# Reviewing nanobody mutations against a tail assembly chaperone

The target is a tail assembly chaperone from the Terrabacteria group, possibly a single domain of it. The site is largely helical, with small and hydrophobic residues surrounded by charged ones and bordered by polar loops.

Target sequence: MNKLTFDTGLKTYTINEACEVRFNPTDSTFVRRLYEAFDALEKKQDTYREEVEKLSEPEKILAFADARDAEMRGVIDGLLGDSVCSSLFGNMNVYALADGLPAWCNLMLAIFAEVDASMSKEQKLTNPRIKKYMEKYKR

Starting nanobody (VHH): QVQLQESGGGLVQPGGSLRLSCAASGDVSSINVMGWYRQSPGKQRELVATITSSGYTYHVYSVKGRFTISRENAKNAWYLQMNSLKPEDTGVYYCHAFIVSSPDSWGQGTQVTVSS

Predicted starting complex, target first:
């Protein structure tokens, strides 16, 4: 059987020496999925803040946190690959704070930083479509 | 859209077992997390267990060791195996789908009653 190969631009990233994720940081389909998921998650956080403020019992607060952890893990693994959250966070709740932000936020910001850096690099090659996607991403 | 239908509820004596099933149809690939919730009379709906699309499971402390959530990809079905049932497990059990880009989806519920 004859074989054809070509470079898709997929890059492998090692995160915290704990797992590998693969994506093309200039792939507008991936970037759109990432942005839309993050935007939707941010909108849900206001609701979660209001809901948790109504809870006074420690056991209910912890159960609420565990539900939010499971939901976030499902979204991140869906975006980045199975087992990403278990590799990066183990049993730690992904909402645990690190450097003033939930750990899941730090992960997403690191990926956005890589996407921004890659888009800036590609913009030097001059392409109106790349510029258009960069403007859409910055919203 | 995702539609969910529970089954498997019933009346059982303390110490008994039941297996709940949740069949999903529609845009099943969009589901990020499936869960089981329960609602006792006069109380708010509370989480029981979750399973992610990658197979990660969580069970609340009160059911850990007794209940097991699982999935069967070939049938778009999810299950809650309930062992060592107690009267305090009585309630309506709901299947739940968390979808990041949409409002959550809920089944209509199945009654579980644990009494002697």
């Amino acid at each position: 059987m004859n074989k054809l190969t070509f470079d898709t631009g997929l890059k492998t990233y090692t995160i915290n020496e704990a797992c590998e994720v693969r994506f093309n940081p200039t792939d507008s389909t991936f970037v759109r999925r990432l942005y839309e998921a993050f935007d939707a998650l941010e909108k849900k956080q206001d609701t979660y803040r209001e809901e948790v403020e109504k809870l006074s019992e420690p056991e209910k607060i912890l159960a609420f946190a565990d539900a939010r952890d499971a939901e976030m893990r499902g979204v991140i693994d869906g975006l980045l690959g199975d087992s990403v959250c278990s590799s990066l966070f183990g049993n730690m709740n992904v909402y645990a704070l690190a450097d003033g932000l939930p750990a899941w936020c730090n992960l997403m910001l690191a990926i956005f930083a890589e996407v921004d850096a890659s888009m800036s690099k590609e913009q030097k090659l001059t392409n109106p479509r790349i510029k258009k996607y960069m403007e859409k991403y910055k919203r | 859209q995702v539609q969910l239908q529970e089954s498997g509820g019933g009346l059982v004596q303390p110490g008994g077992s039941l297996r709940l099933s949740c069949a999903a149809s529609g845009d099943v690939s969009s589901i990020n997390v499936m869960g089981w919730y329960r609602q006792s009379p006069g109380k708010q709906r509370e989480l029981v267990a979750t399973i992610t699309s990658s197979g990660y499971t969580y069970h609340v402390y009160s059911v850990k060791g007794r209940f097991t959530i699982s999935r069967e990809n070939a049938k778009n079905a999810w299950y809650l195996q309930m062992n060592s049932l107690k009267p305090e497990d009585t309630g309506v059990y709901y299947c739940h789908a968390f979808i990041v880009s949409s409002p959550d989806s809920w089944g209509q519920g199945t009654q579980v009653t644990v009494s002697s």

All structures and binding outcomes here come from a predictive model, and none has been measured in an assay. Residues are numbered sequentially along each chain, without an antibody scheme.

At the start, the binder's CDR1 rests on target Glu71 and Val75. CDR2 runs from target Asp66 to Asp82, and CDR3 reaches target Leu41, Lys44, Glu71 and Val75. Each design is built on the best design so far and compared with it.

## Design 1: Tyr58Arg

Binder Tyr58, in CDR2, lies against target Asp66 and hydrogen bonds to it. In predicted binding, the Tyr58Arg variant outperforms the starting design, and the mutation is carried forward.

The arginine still touches Asp66, and adds a salt bridge to target Asp69 and a hydrogen bond to the backbone of target Asn91. Binder Tyr56 also gains a bond to Asn91. These gains probably outweigh repulsion from nearby target Arg73.

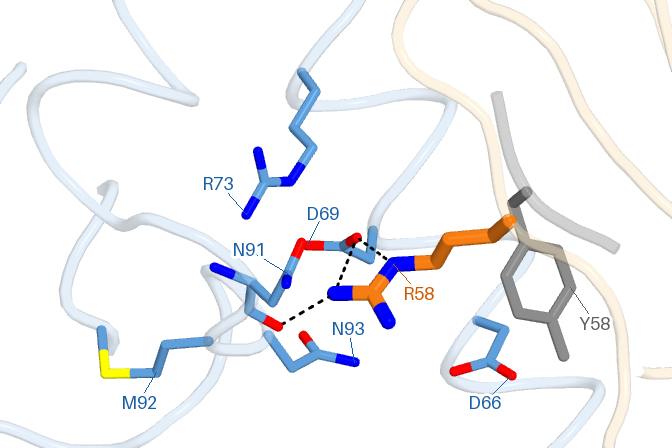
Tyr58Arg, with the old side chain gray, the new one orange, and target residues including Asp66, Asp69, Arg73 and Asn91 blue. Here and below, any dashes link polar atoms that lie close in one sampled model; the text goes by what most predictions agree on, which may be fewer bonds.

## Design 2: Thr52Tyr, Phe98Tyr and Asp104Ser

In CDR2, Thr52 touches target Gly74. In CDR3, Phe98 meets target Lys44 and Glu71, while Asp104 grazes Lys44. With these three mutations, predicted binding suffers badly, and all are dropped.

The binder can no longer be placed reliably. Crowding by either tyrosine is plausible, but no single mutation can be blamed.

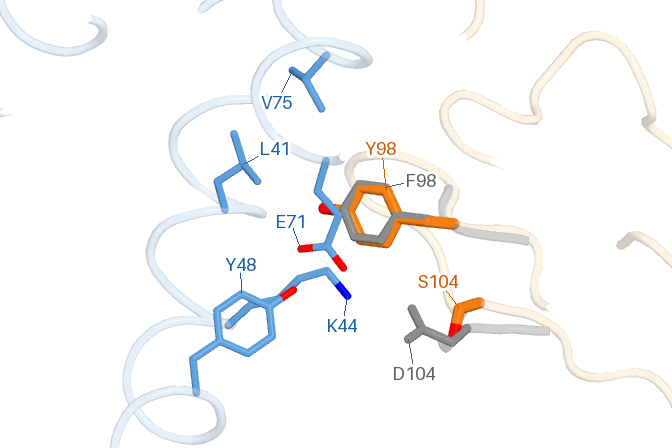
Phe98Tyr and Asp104Ser laid onto the earlier pose, with target Leu41, Lys44, Tyr48 and Glu71.

## Design 3: Val33Lys

Val33, in CDR1, sits against target Ala70. Put simply, Val33Lys is predicted to make this binder stick far less tightly, so valine stays.

No dependable pose emerges. A long, charged side chain may not fit so close to the helix, even with target Glu71 nearby.

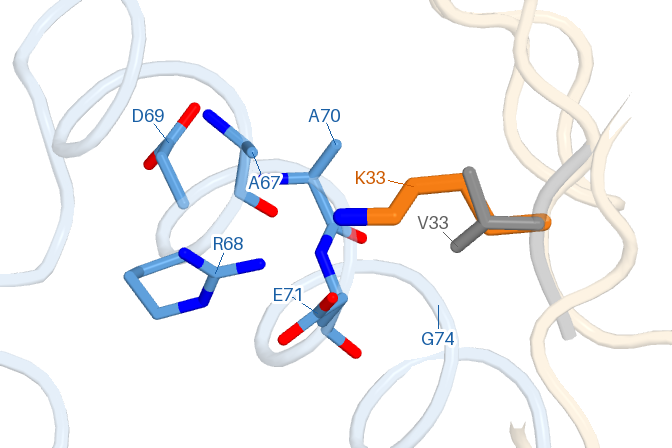
Val33Lys laid onto the earlier pose, with target Ala70, Glu71 and Gly74.

## Design 4: Phe98His

The ring of binder Phe98 lies against target Lys44 and Glu71. The Phe98His mutant is expected to bind less avidly than the best design so far and is set aside.

Histidine keeps the Glu71 contact and hydrogen bonds to Lys44, but binder Thr52 loses target Gly74 and binder Val100 loses target Leu41. The larger, nonpolar ring seems to support the surrounding packing better.

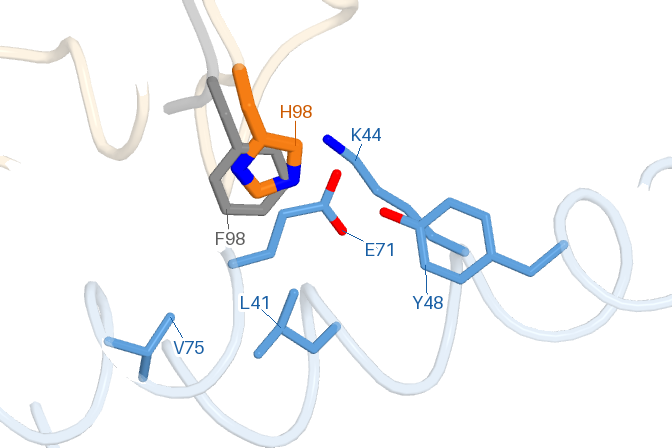
Phe98His with target Leu41, Lys44, Glu71 and Val75.

## Design 5: Ser54Asn

Ser54, in CDR2, touches target Asp77 and Asp82 and hydrogen bonds to Asp77. Under Ser54Asn, the modelled interaction is strongly disfavoured, and the mutation is dropped.

Asparagine keeps that bond, but binder Tyr56 and Arg58 both lose their bonds to target Asn91, and binder Asn32 leaves target Gly74. The cost may come from a shift in how CDR2 sits.

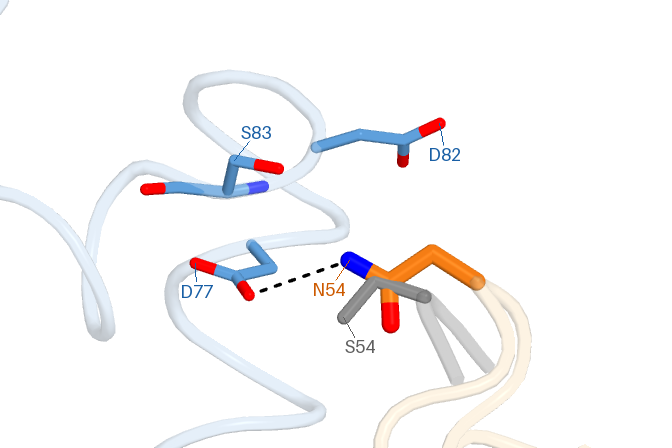
Ser54Asn with target Asp77, Asp82 and Ser83.

## Design 6: Ser101Tyr

Ser101, in CDR3, makes no lasting contact with the target. The Ser101Tyr variant's computed binding surpasses that of the best design so far, and the mutation joins Arg58.

The ring covers target Glu36, Ala37 and Ala40, and the residue bonds to the Ala37 backbone. Binder Phe98 and Val100 gain packing, and the backbone of binder Ile99 bonds to target Lys44, suggesting that the whole loop settles against this helix.

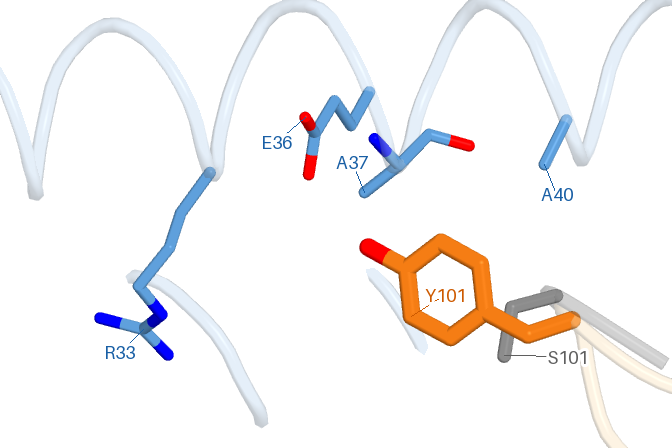
Ser101Tyr with target Arg33, Glu36, Ala37 and Ala40.

## Design 7: Val100Tyr

Val100, in CDR3, nestles among target Ala40, Leu41 and Val75. With Val100Tyr, predicted binding suffers, so valine stays.

Tyrosine touches target Ala37 and Val75 but gives up Ala40 and Leu41, and neighbouring binder residues lose packing and hydrogen bonds. The ring is probably too large for this hydrophobic patch.

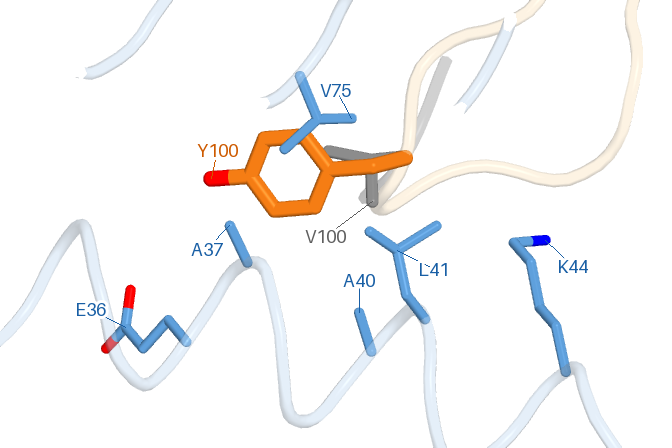
Val100Tyr with target Ala37, Ala40, Leu41 and Val75.

## Design 8: Tyr56Phe

Tyr56, in CDR2, leans on target Arg73 and hydrogen bonds to target Asn91. In short, Tyr56Phe is predicted to leave the binder sticking much as before, and it is not adopted.

Phenylalanine keeps the Arg73 contact without the hydrogen bond, so the hydroxyl appears dispensable.

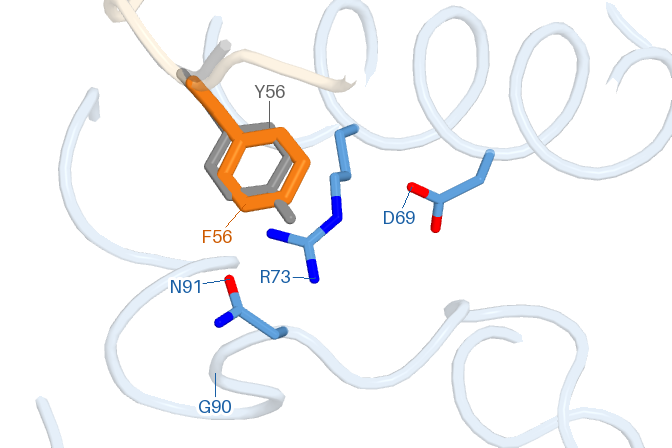
Tyr56Phe with target Asp69, Arg73, Gly90 and Asn91.

## Design 9: Thr52Leu, Ser53Asn and Ser54Asp

In CDR2, Thr52 contacts target Ala70 and Gly74, and Ser53 brushes Gly74. Binder Ser54 bonds to target Asp77 and the Asp82 backbone. The triple mutant is expected to bind more avidly than the best design so far, and all three mutations are carried forward.

Binder Leu52 rests on target Arg73, while binder Asn53 only skims Asp82. Binder Asp54 bonds to both the side chain and backbone of target Ser83. The new packing and bonds may offset repulsion between Asp54 and target Asp77, though the individual contributions cannot be separated.

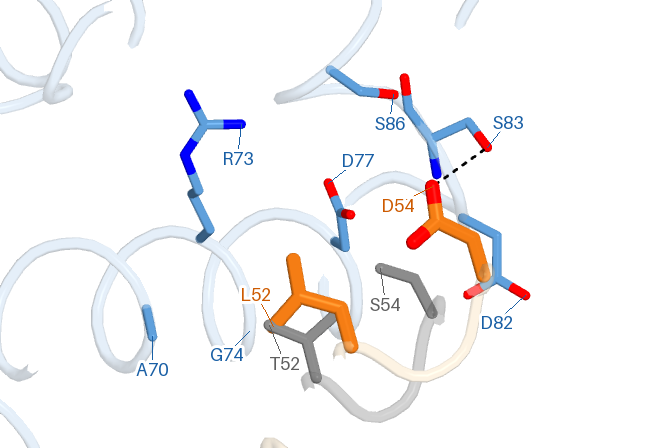
Ser54Asp and Thr52Leu with target Arg73, Asp77, Asp82 and Ser83.

## Design 10: Thr50Tyr, Leu52Glu and Ile99Asp

In CDR2, Thr50 touches target Ala70 and Leu52 touches target Arg73. In CDR3, the Ile99 backbone bonds to target Lys44. Under these mutations, the predicted interaction is heavily disfavoured, and none is kept.

Binder Tyr50 still meets Ala70, but Glu52 sits beside the negative charge of target Asp77, and binder Asp99 loses the backbone bond. Binder Tyr56 also leaves Arg73. Repulsion is one possible cause among several.

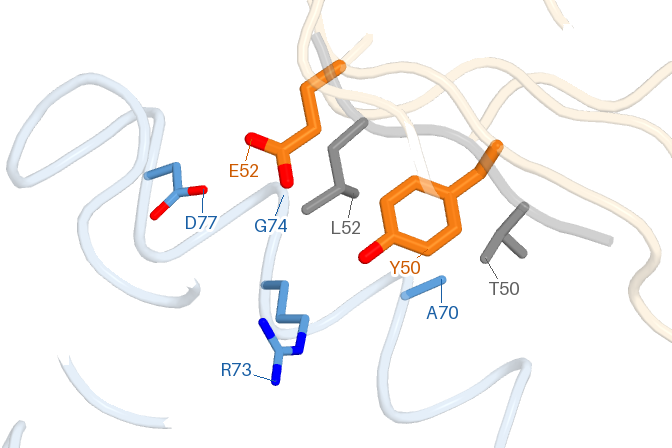
Leu52Glu and Thr50Tyr with target Ala70, Arg73, Gly74 and Asp77.

## Design 11: Leu52Asp

Here binder Leu52, which lies against target Arg73, is mutated alone. The Leu52Asp variant's predicted binding falls far below that of the best design so far, so leucine stays.

Aspartate finds no stable partner. Binder Asp54 loses a bond to target Ser83, and CDR1 loses packing. A carboxylate likely suits this acidic neighbourhood poorly and cannot replace leucine's nonpolar contact.

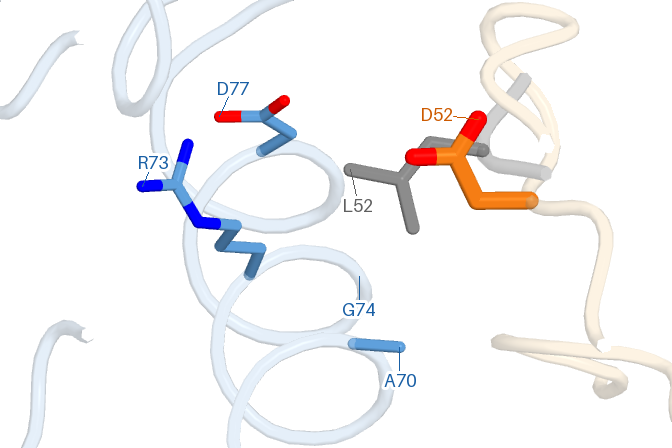
Leu52Asp with target Ala70, Arg73, Gly74 and Asp77.

## Design 12: Ser102Tyr

Ser102, in CDR3, bonds to target Lys44 through its backbone. With Ser102Tyr, computed binding is essentially unaffected, and serine is retained.

The bond persists, as is reasonable for a contact that does not use the side chain.

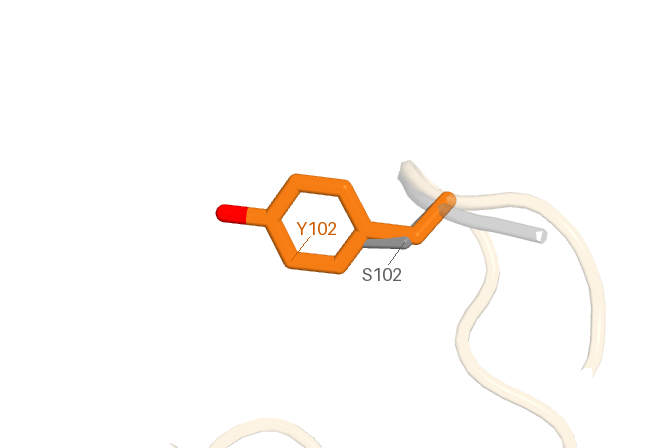
Ser102Tyr, with no target residue close enough to be drawn.

## Design 13: Tyr101Ser

Binder Tyr101 covers target Glu36, Ala37 and Ala40. Put simply, restoring serine is predicted to make the binder stick about as tightly as before. Tyrosine is retained.

Serine gives up those contacts, while binder Asn32 gains a bond to the backbone of target Gly74. Tyrosine may matter less since CDR2 changed, but the contacts do not explain the contrast with Design 6.

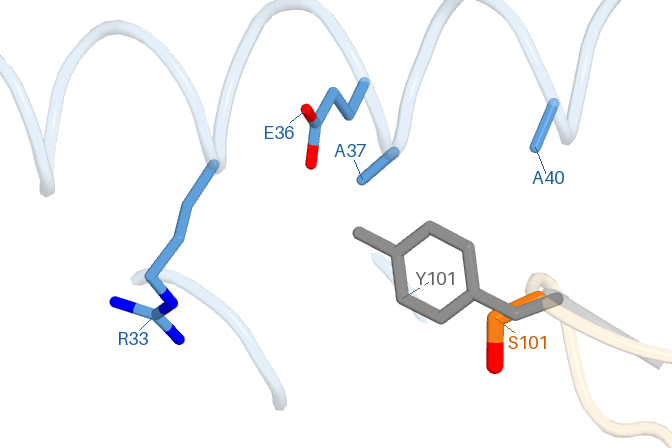
Tyr101Ser with target Arg33, Glu36, Ala37 and Ala40.

## Design 14: Tyr56Ser, Arg58Tyr and Tyr101Ala

Binder Tyr56 and Arg58 together engage target Asp66, Asp69, Arg73 and Asn91, while binder Tyr101 covers the patch around target Ala37. This mutant is expected to bind far less avidly than the best design so far and is discarded.

In the binder, Ser56 disengages and Ala101 scarcely reaches target Ala40. Binder Tyr58 bonds to Arg73 but lacks the salt bridge and the Asn91 bond. Since position 101 tolerates serine, the CDR2 losses are the likelier cause.

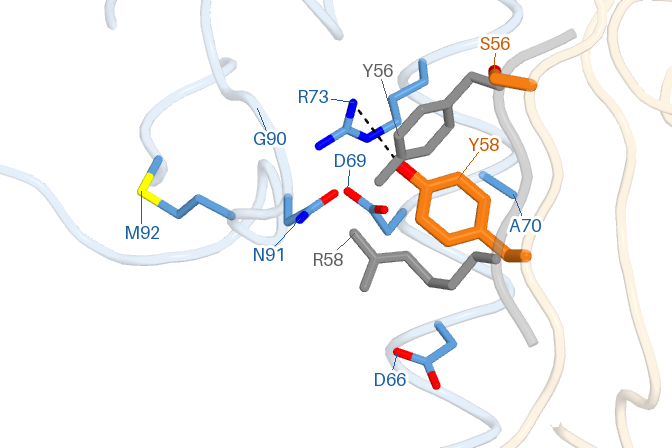
Arg58Tyr and Tyr56Ser with target Asp66, Asp69, Arg73 and Asn91.

## Design 15: Asn53His

Asn53, in CDR2, makes only glancing contact with target Asp82. Under Asn53His, the modelled interaction is about the same, and asparagine stays.

Histidine is equally peripheral, which suggests that this side chain contributes little.

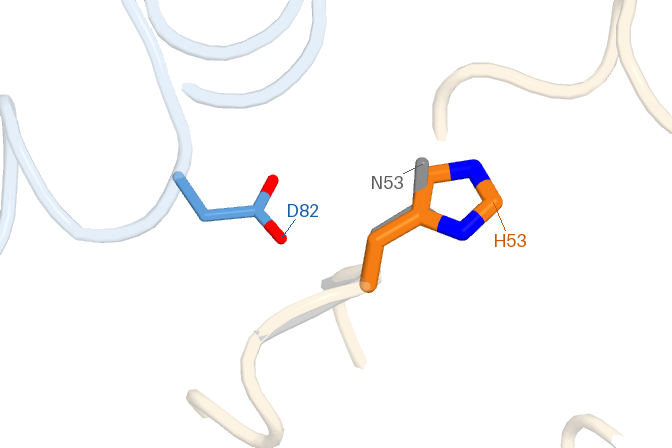
Asn53His with target Asp82.

## Design 16: Val33Ser

Binder Val33 rests on target Ala70. The Val33Ser variant's predicted binding parallels that of the best design so far, and valine is retained.

Serine touches Ala70 only lightly, and binder Arg58 gains a bond to the backbone of target Met92. Taken with the lysine result, this suggests that small size matters more here than hydrophobicity.

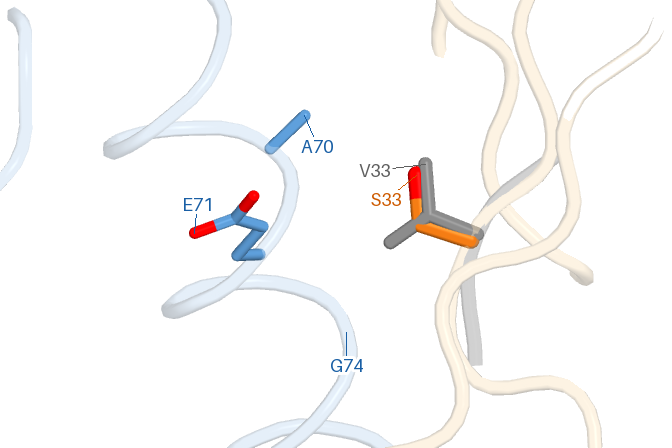
Val33Ser with target Ala70, Glu71 and Gly74.

## Design 17: Tyr101Leu

Binder Tyr101 lies across target Glu36, Ala37 and Ala40. With Tyr101Leu, predicted binding is largely unaffected, so tyrosine stays.

Leucine merely brushes the same residues. As with serine, close packing here appears optional in this background.

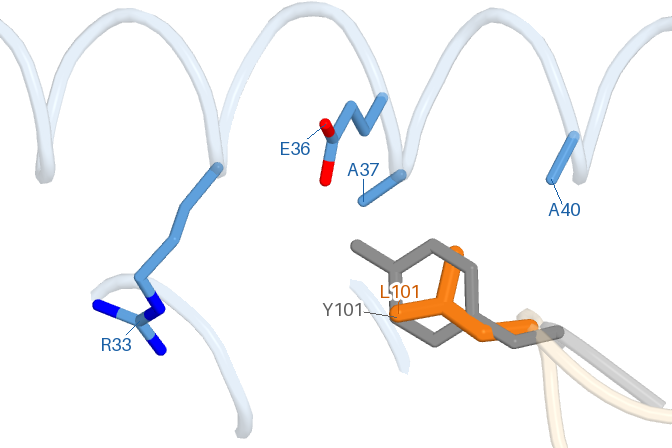
Tyr101Leu with target Arg33, Glu36, Ala37 and Ala40.

## The final design

The best overall is Design 9, which carries Thr52Leu, Ser53Asn, Ser54Asp, Tyr58Arg and Ser101Tyr. Its predicted binding is far better than that of the starting nanobody, and its interface is modelled with confidence.

Final sequence: QVQLQESGGGLVQPGGSLRLSCAASGDVSSINVMGWYRQSPGKQRELVATILNDGYTRHVYSVKGRFTISRENAKNAWYLQMNSLKPEDTGVYYCHAFIVYSPDSWGQGTQVTVSS

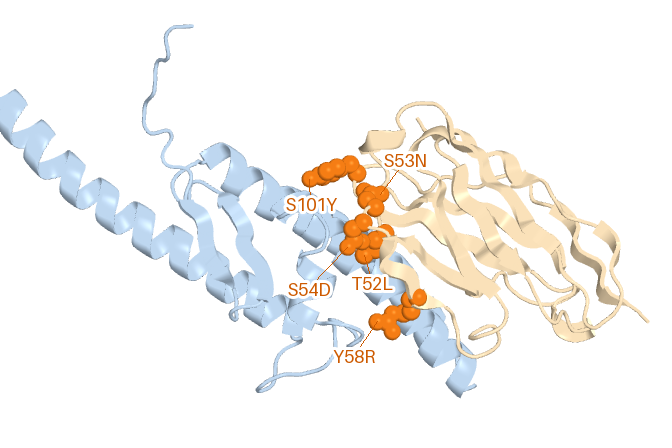
The final complex, with the target pale blue, the binder pale orange, and side chains that differ from the start as orange spheres.

## What this target wants

The predictions favour a CDR2 that follows the helix around target Arg73 and bonds to the adjacent loops. Arginine suits binder position 58, where it reaches target Asp69 and Asn91. At binder position 56, either tyrosine or phenylalanine supplies a ring against Arg73. Leucine at 52 and aspartate at 54, the latter bonded to target Ser83, are favoured as part of a combined change.

In CDR3, the predictions prefer phenylalanine at 98 and a compact valine at 100, both against target Leu41, with the backbone at binder positions 99 and 102 bonded to target Lys44. Binder positions 53 and 102 tolerate the substitutions tried. Tyrosine at 101 helps in the earlier background but is replaceable in the final one.

The predictions argue against acidic residues at binder position 52, histidine at 98, a bulky ring at 100, and removing Tyr56 and Arg58 together. Asparagine at 54 also fares poorly in the one background where it is tried. Binder position 33 is best kept small and uncharged.